Student: What is the target?

Tutor: A SAM-dependent methyltransferase from an Omnitrophica bacterium, possibly just one domain. The site spans several largely hydrophobic strands and the neighbouring helices and loops.

Student: Here is the target sequence: MWTNYYSETQNYAADAAETKANLIKQYLKASEPKSVWDMGANTGRYSRIAAEYSDYVLSMDVDPDCVEINYQEAVKSGDQKLLPLVFDITNPSPGIGWNNHERTPLEQRSQPDLVMALALMHHLAIAGNLPLEYIAKYFYSCTGIWLIIEYVPKSDDQVKKLLKTRKDIFINYTEVSFISAFSAYFKIIQSHPVGDSGRTLYLLKKTNL

And the starting 70-residue minibinder: QDFSKYAGMNFRELYRFVNKFLSHYPFSFGDIAELADLLRKVRGQKDPEKYREAVRELFEFLEEFEERHQ

Folding the sequences together gives this model.
């Protein structure tokens, strides 16, 4: 009984992680980016995948322990494409609104071909209390062409953890609202469920405004 | 500015200093993109004199950034 339950739980988690990795590879092949920013990279598992399909990966996470692990893995593998940095993306407003001393319009020179935002949007929307339309506009300004983004539903354990210590005022946090907000800035090129996780992975292409 | 206190840092030491610096300031995407480019320039530099020049450029950026946000 214990071994049967344990095996089934681990098989679902491994299947979802494998499915997500394969979808990311598929999306990277379709978009052929030269440069990638992995926003909320954690320990860099998916950044290392992106490095196989691109020339440069800036791998960012707010957690300095995650960034250190990512760096040590890059050093061990001799990876010269991947650069892990500490960066807090939960407050995107200051970078756009108050930086009058930026040397050049960043959107025009520094934008990567592709941004990855995996297991991130629920942190911005709920922990960061940001409207979905603002999040969509934010990623539009960050990427030059492509966005790989993961929608994490309220039923997910990670969202339940975020709501455990606060009032749930996020009635419009739905996949329909996510699609509606992002469609103003992006065209959906592909979308796939991530196994049985309840999560959905999207490949989006920046629209011409 | 006194760049002599930055002489002798290898890339690993510099990288860790930069990430500690990043944890103390609210960087814009523009600033982190430029910082990342400067770090990549340092990491790729094999010639010791060009390495020191790249490190100087990096610390000039950080000092200018710090002055803007005092």
């Amino acid at each position: 009984m214990w071994t049967n339950y344990y095996s089934e739980t681990q098989n679902y988690a491994a299947d979802a992680a494998e499915t997500k990795a394969n979808l990311i590879k598929q999306y990277l092949k379709a978009s052929e980016p030269k440069s990638v920013w992995d926003m909320g990279a954690n320990t860099g598992r998916y950044s290392r995948i992106a490095a196989e399909y691109s020339d440069y990966v800036l791998s960012m996470d707010v957690d300095p322990d995650c960034v250190e692990i990512n760096y040590q893995e890059a050093v061990k593998s001799g990876d010269q494409k991947l650069l892990p940095l500490v960066f807090d993306i939960t407050n995107p407003s200051p970078g756009i609104g108050w930086n009058n001393h930026e040397r050049t319009p960043l959107e025009q020179r520094s934008q990567p071909d592709l941004v990855m935002a995996l297991a991130l949007m629920h942190h911005l929307a709920i922990a960061g209390n940001l409207p979905l339309e603002y999040i969509a506009k934010y990623f539009y300004s960050c990427t030059g062409i492509w966005l790989i983004i993961e929608y994490v539903p309220k039923s997910d354990d990670q969202v339940k953890k975020l709501l455990k210590t606060r009032k749930d005022i996020f009635i419009n946090y739905t996949e329909v609202s996510f699609i509606s907000a992002f469609s103003a800035y992006f065209k959906i090129i592909q979308s796939h469920p991530v196994g049985d996780s309840g999560r959905t992975l999207y490949l989006l292409k920046k629209t011409n405004l | 500015q006194d760049f002599s206190k930055y002489a002798g840092m290898n890339f690993r030491e510099l990288y860790r200093f930069v990430n500690k610096f990043l944890s103390h300031y609210p960087f814009s995407f523009g600033d982190i993109a430029e910082l990342a480019d400067l770090l990549r320039k340092v990491r790729g530099q094999k010639d010791p004199e060009k390495y020191r020049e790249a490190v100087r450029e990096l610390f000039e950026f950080l000092e200018e950034f710090e002055e803007r946000h005092q």

Tutor: All structures and shifts in binding are computed, and no measurement confirms them. Changes are always in the binder, and the partners they contact are in the target. Each mutant is compared with the parent sequence, the best design so far.

Student: Does binding get worse or better with p.Asn19Gln+p.Ala33Gly?

Tutor: Most likely neither, so the parent sequence stays. In the binder's second helix, Gln19 keeps asparagine's hydrogen bond to the target's Val86 backbone and adds one to the Pro84 backbone, but stops packing against Val86. In the third helix, Gly33 only grazes Trp37, where alanine rested. Small gains and losses may cancel.

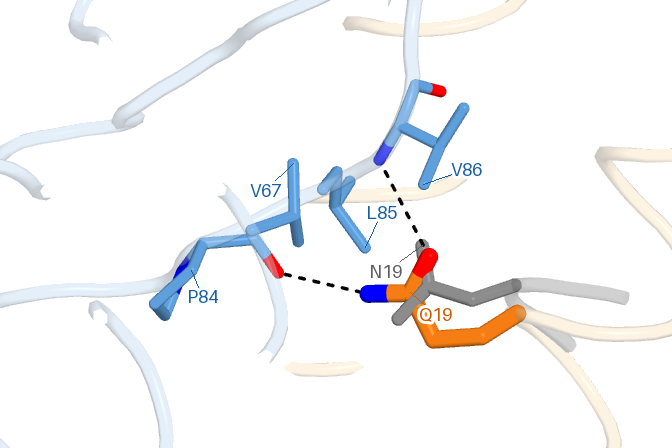
Position 19 in p.Asn19Gln beside target Pro84, Leu85 and Val86, with the old side chain gray, the new orange and the target blue. In every panel, a dashed line is a polar contact in that particular model; only those that persist from model to model count as bonds in the text.

Student: Label p.Leu22Asn+p.Ser23Met+p.Arg40Phe as gain, loss or neutral.

Tutor: A predicted loss. In the second helix, Asn22 hydrogen-bonds to the target's Val86 backbone but gives up leucine's contact with Leu85. Met23 reaches Pro64, and Phe40, in the third helix, adds Lys81 and Leu83 to its Tyr56 contact. A polar group on a hydrophobic patch may outweigh those additions.

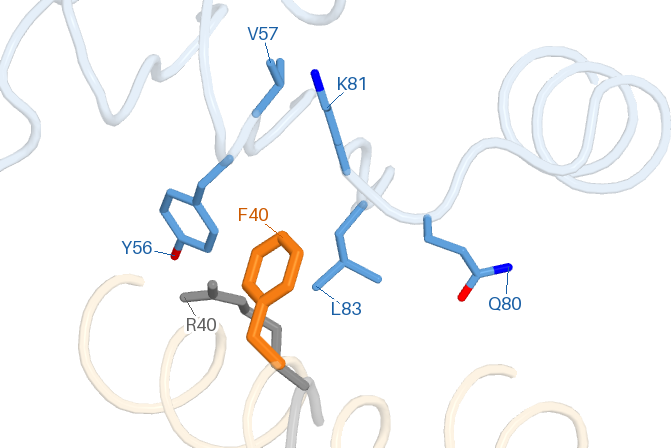
The p.Arg40Phe change near target Tyr56, Lys81 and Leu83.

Student: Tell me if p.Tyr15Phe+p.Gly30Asp+p.Ile32Arg compromises binding.

Tutor: Yes, severely, in the prediction. Phe15, in the second helix, lacks the hydroxyl that bonds to the target's Pro84 backbone. In the third helix, Asp30 touches Leu106, while Arg32 bonds to the Val86 backbone but abandons Met60 and Leu85. Binder Leu39 also loses Leu85. A charge among these oily side chains is plausibly costly.

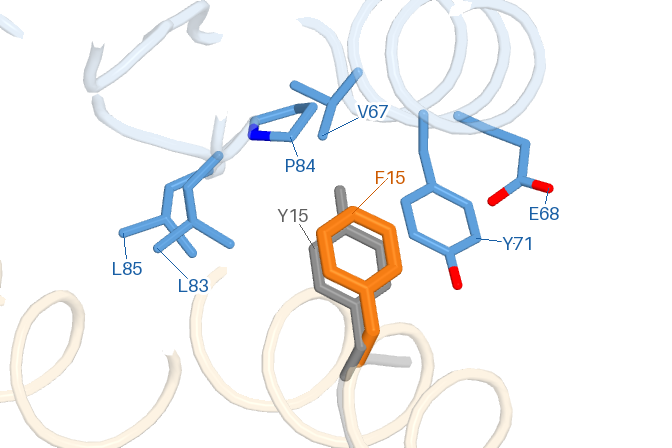
The p.Tyr15Phe change near target Tyr71, Leu83 and Pro84.

Student: Rate p.Tyr15Phe+p.Phe27Leu as positive, negative or null for affinity.

Tutor: Negative, most likely. Loop residue Leu27 still meets the target's Phe87, while Phe15 loses the Pro84 hydrogen bond and the Leu83 contact. That suggests the hydroxyl matters, though the smaller loop residue could contribute.

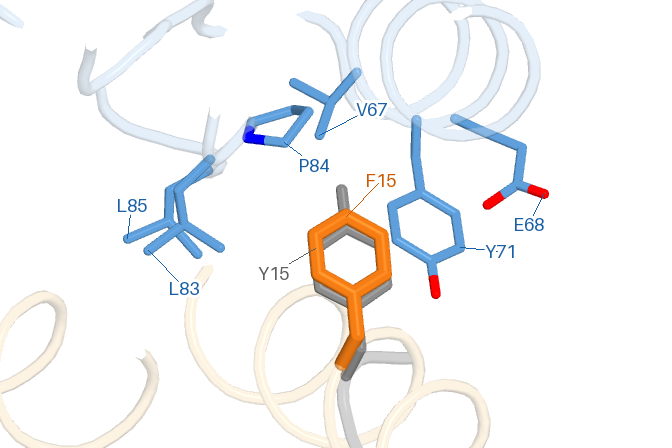
The p.Tyr15Phe change with target Tyr71, Pro84 and Leu85.

Student: Choose one label for p.Gly30Arg+p.Leu39Ile: beneficial, detrimental or neutral.

Tutor: Neutral, as modelled, so neither is kept. Arg30, like glycine, finds no lasting partner. Ile39, in the third helix, covers the target's Leu83 and Leu85 as leucine does.

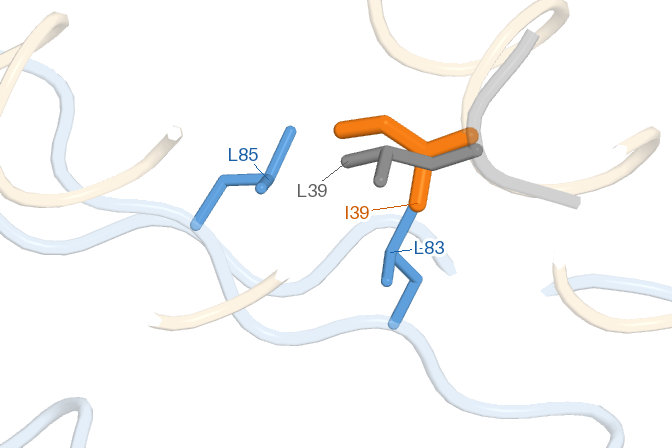
The p.Leu39Ile change beside target Leu83 and Leu85.

Student: Is binding worse or better with p.Tyr15Arg+p.Arg40Phe+p.Arg68Gln?

Tutor: Much worse, most likely. Arg15 forms a salt bridge with the target's Glu68 and keeps Tyr71, but loses Leu83 and Pro84, hydrogen bond included. Phe40 broadens its contacts again, and Gln68, in the binder's fourth helix, skims His101 and Arg103. Binder Ile32 leaves Met60 and Leu85. The salt bridge seems poor compensation.

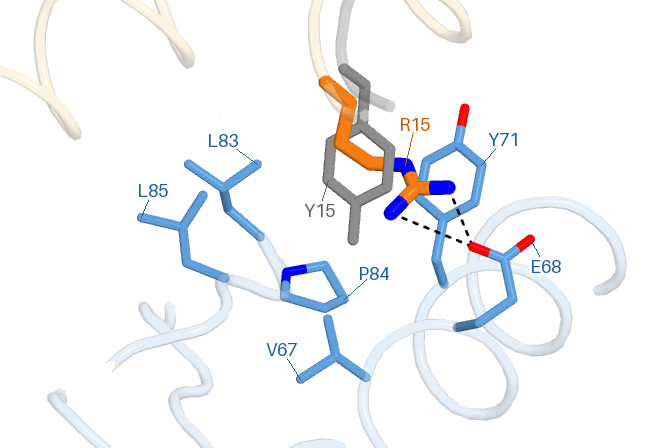
The p.Tyr15Arg change near target Glu68, Tyr71 and Pro84.

Student: Gain, loss or neutral for p.Ile32Val+p.Glu34Ile+p.Ala36Met?

Tutor: A large predicted loss. All lie in the third helix. The shorter Val32 keeps only the target's Phe87, and Ile34 forfeits the salt bridge to Arg103. Met36 adds Tyr56 to alanine's Leu58 contact, but its bulk may hold the helix off the strands.

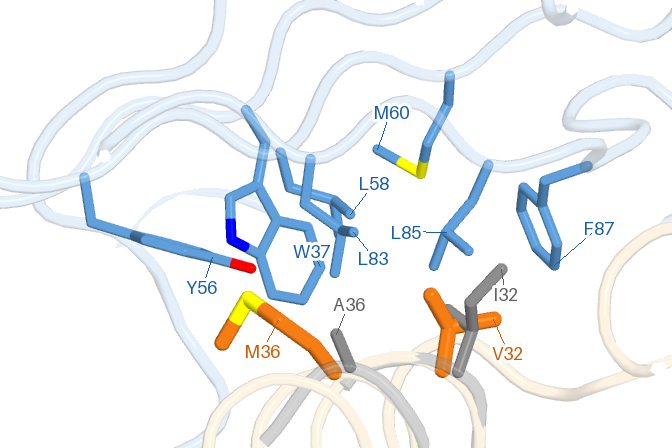
The p.Ile32Val and p.Ala36Met changes over target Tyr56, Leu58, Met60 and Phe87.

Student: Does p.Arg16Glu+p.Arg40Ile+p.Arg43Asp compromise binding?

Tutor: Yes, it is expected to. Glu16, in the second helix, loses the salt bridge to the target's Glu68, although binder Arg12 steps in. Ile40 keeps Tyr56. Asp43, in the third helix, cannot donate arginine's hydrogen bonds to the Gln80 and Leu82 backbones. Binder Ile32 trades Met60 for Trp37, and Leu39 loses Leu85. The charge reversals are plausible causes.

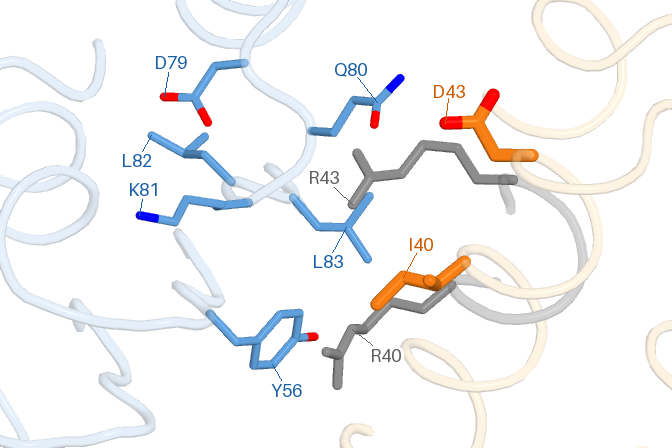
The p.Arg43Asp and p.Arg40Ile changes near target Tyr56, Gln80 and Leu82.

Student: Is p.Tyr15Gly+p.Ser28Ile+p.Ala36Leu positive, negative or null?

Tutor: Strongly negative, most likely. No reliable binding arrangement emerges, so the new contacts are unknown. Glycine removes Tyr15's ring and hydrogen bond, loop residue Ser28 only brushes the target's Phe87 to begin with, and leucine may be too large where Ala36 meets Leu58.

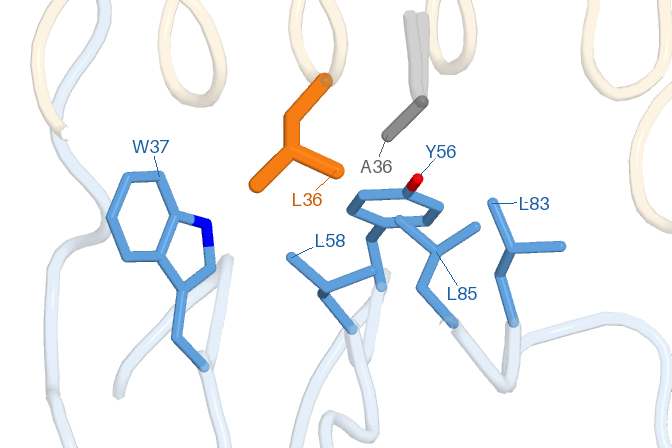
The p.Ala36Leu change near target Trp37, Tyr56 and Leu58.

Student: Beneficial, detrimental or neutral for p.Arg16Lys+p.Asn19Phe?

Tutor: Predicted to be highly detrimental, and the binder cannot be placed confidently. Lysine preserves the charge facing the target's Glu68, so suspicion falls on Phe19, whose bulky ring cannot hydrogen-bond to the Val86 backbone.

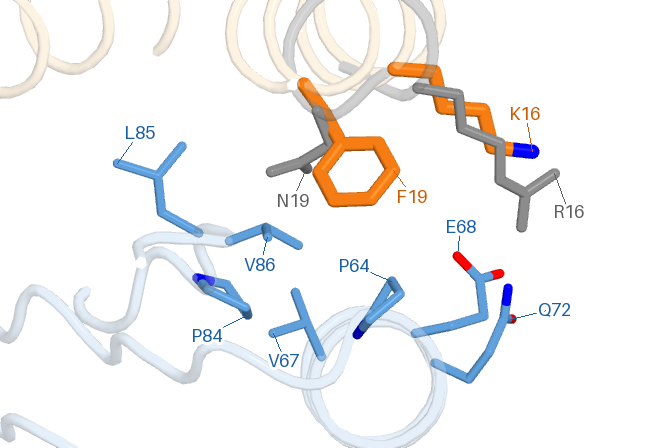
The p.Asn19Phe and p.Arg16Lys changes near target Glu68, Leu85 and Val86.

Student: Does binding get worse or better with p.Phe29Glu+p.Leu39Phe+p.Arg40Ser?

Tutor: Worse, most likely. Phe29, early in the third helix, nestles among the target's Trp37, Met39, Phe87 and Cys142. Glutamate loses Met39 and Phe87 and brings charge to a hydrophobic pocket, probably a poor match. Phe39 keeps leucine's partners, while Ser40 loses Tyr56.

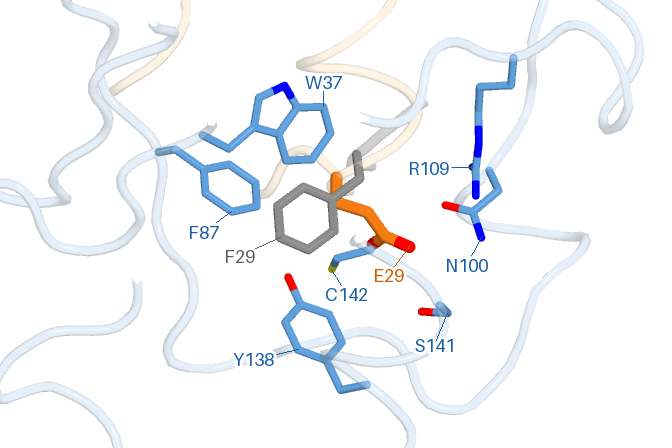
The p.Phe29Glu change near target Trp37, Phe87 and Cys142.

Student: Label p.Asp31Glu+p.Glu34Arg as gain, loss or neutral.

Tutor: Neutral, by prediction, so the parent sequence is still the starting design. Arg34 loses the salt bridge to the target's Arg103, which Glu31, one helical turn away, just grazes. That bridge appears dispensable.

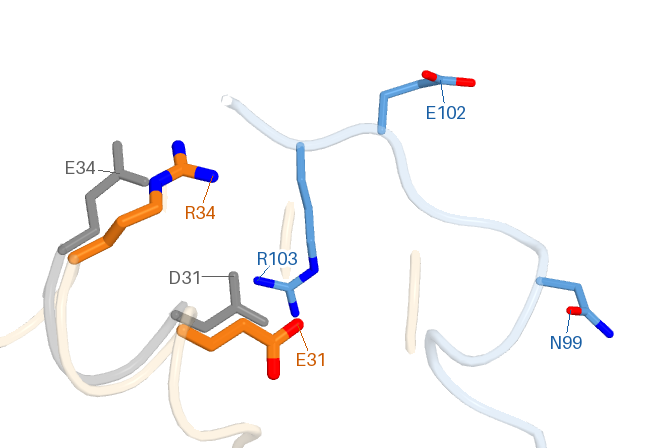
The p.Asp31Glu and p.Glu34Arg changes near target Glu102 and Arg103.

Student: Tell me if p.Asn19Phe+p.Leu39Val+p.Arg43Thr compromises binding.

Tutor: Yes, predicted binding falls sharply, with no trustworthy placement. Valine and threonine shorten side chains that reach the target's Leu83 and Leu85, and Gln80 and Leu82, respectively. Both Phe19 mutants lose their footing, which implicates that change without isolating it.

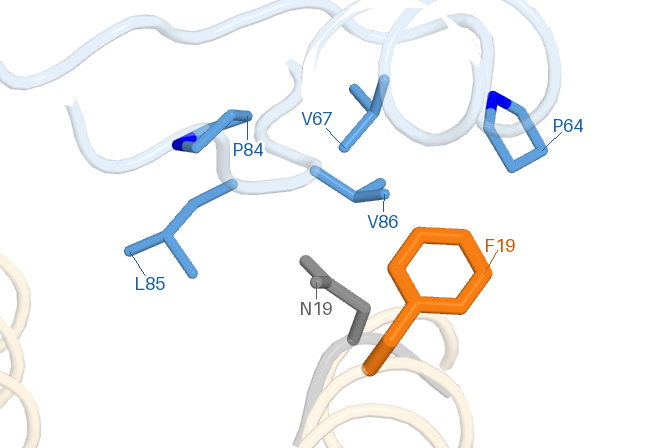
The p.Asn19Phe change, laid onto the earlier design's pose, near target Leu85 and Val86.

Student: Rate p.Phe29Ile+p.Asp31Glu as positive, negative or null.

Tutor: Strongly positive, most likely, and this mutant becomes the parent sequence. Ile29 keeps all of phenylalanine's partners and adds the target's Met60 and Ile96. Binder Pro26 and Ser28 now meet Asn91 and Ser93, though Ile32 loses Leu85. Glu31 has no stable contact, so the likelier explanation is that branched isoleucine fits the pocket better than a flat ring.

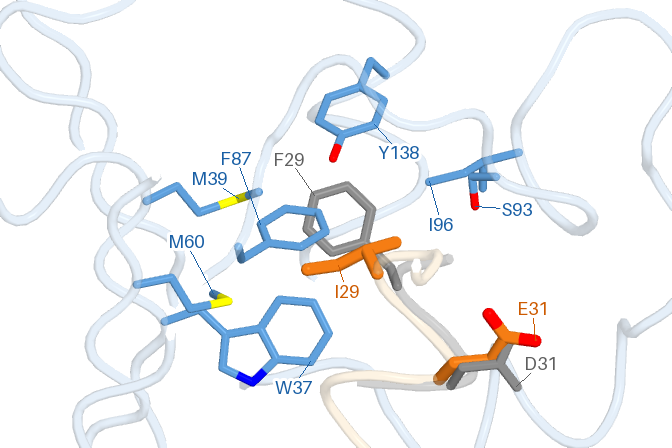
The p.Phe29Ile and p.Asp31Glu changes with target Trp37, Met39, Met60, Phe87 and Ile96.

Student: Choose a label for p.Leu39Val+p.Arg40Gln: beneficial, detrimental or neutral.

Tutor: Neutral, as computed, so neither is kept. Val39 loses the target's Leu85, while Gln40 keeps Tyr56 and adds Leu83 and a hydrogen bond to the Gln80 backbone. Binder Arg12 pairs with Glu68, but the new Pro26 and Ser28 contacts vanish. The trades seem to balance.

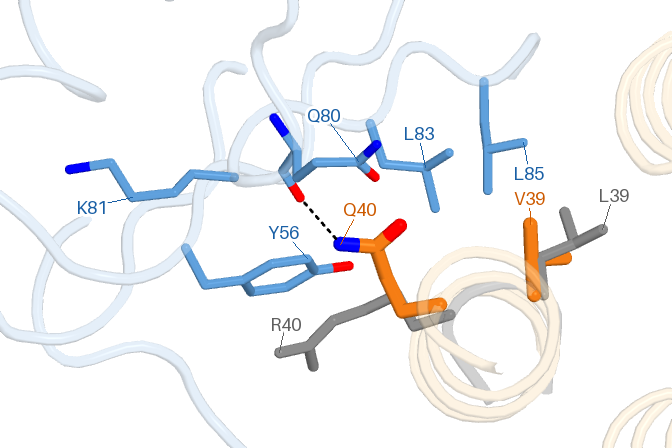
The p.Arg40Gln and p.Leu39Val changes near target Tyr56, Gln80, Leu83 and Leu85.

Student: Worse or better with p.Asn19Ser+p.Tyr25Phe+p.Ala36Ser?

Tutor: Much worse, most likely, and the binder shifts. Ser19 loses the hydrogen bond to the target's Val86 and lies against Tyr71 instead. Loop residue Phe25 grazes Val86 rather than Asn91, and polar Ser36 only skims Leu58 and its neighbours. Binder Arg12, Leu22 and Ile29 also lose contacts. Serine may be too short to anchor position 19.

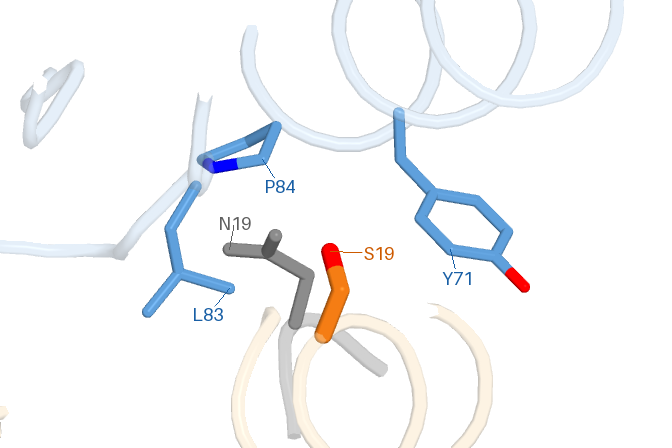
The p.Asn19Ser change, with the old binder laid onto the new pose, near target Tyr71, Leu83 and Pro84.

Student: Gain, loss or neutral for p.Arg16His+p.Gly30Asp+p.Ile32Val?

Tutor: A predicted gain, and all three are kept. His16 replaces the salt bridge to the target's Glu68 with a hydrogen bond and takes over Tyr71 from binder Arg12. Where glycine made only glancing contact, Asp30 meets Pro94 and forms a salt bridge with Arg109. Ile32 touches only Phe87 in this parent sequence, and valine preserves that. Asp30 and Val32 each appear in much poorer mutants earlier, so context seems to matter.

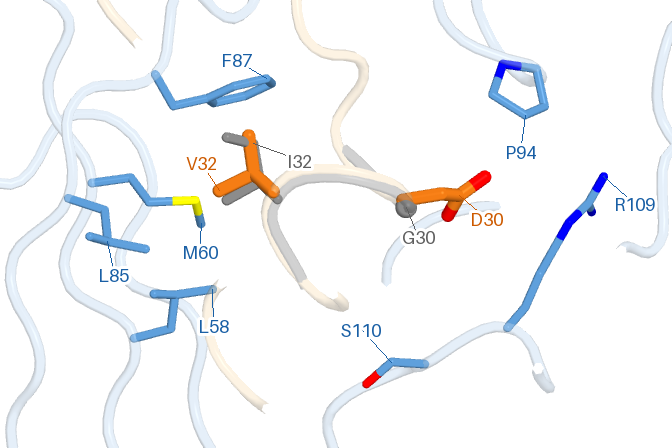
The p.Ile32Val and p.Gly30Asp changes near target Phe87, Pro94 and Arg109.

Student: Which design is best overall?

Tutor: That one, carrying p.Arg16His+p.Phe29Ile+p.Gly30Asp+p.Asp31Glu+p.Ile32Val. It is predicted to bind far better than the start, with a confidently modelled interface: QDFSKYAGMNFRELYHFVNKFLSHYPFSIDEVAELADLLRKVRGQKDPEKYREAVRELFEFLEEFEERHQ

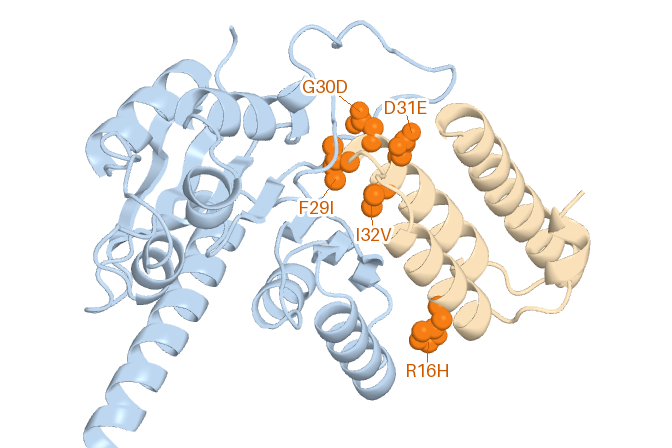
The whole final complex, target pale blue and binder pale orange, with side chains that differ from the start as orange spheres.

Student: What does this target want from a binder?

Tutor: The predictions favor hydrophobic cover for its strands, secured by hydrogen bonds to its backbone. In the binder, that means Tyr15 bonding to target Pro84, an amide at 19 bonding to Val86, and Arg43 reaching Gln80 and Leu82. Between them come Ile29 in the pocket by Trp37, aliphatic residues at 22, 32 and 39, and small Ala36. At the rim, they favor a hydrogen-bond donor at 16 for target Glu68 and, alongside Ile29, Asp30 for Arg109. Positions 34 and 40 seem more forgiving.

Since the changes come in groups, the cautions are inferences: avoid charge at 29 or 32, acids at 16 or 43, bulk at 36, phenylalanine or serine at 19, and replacing Tyr15.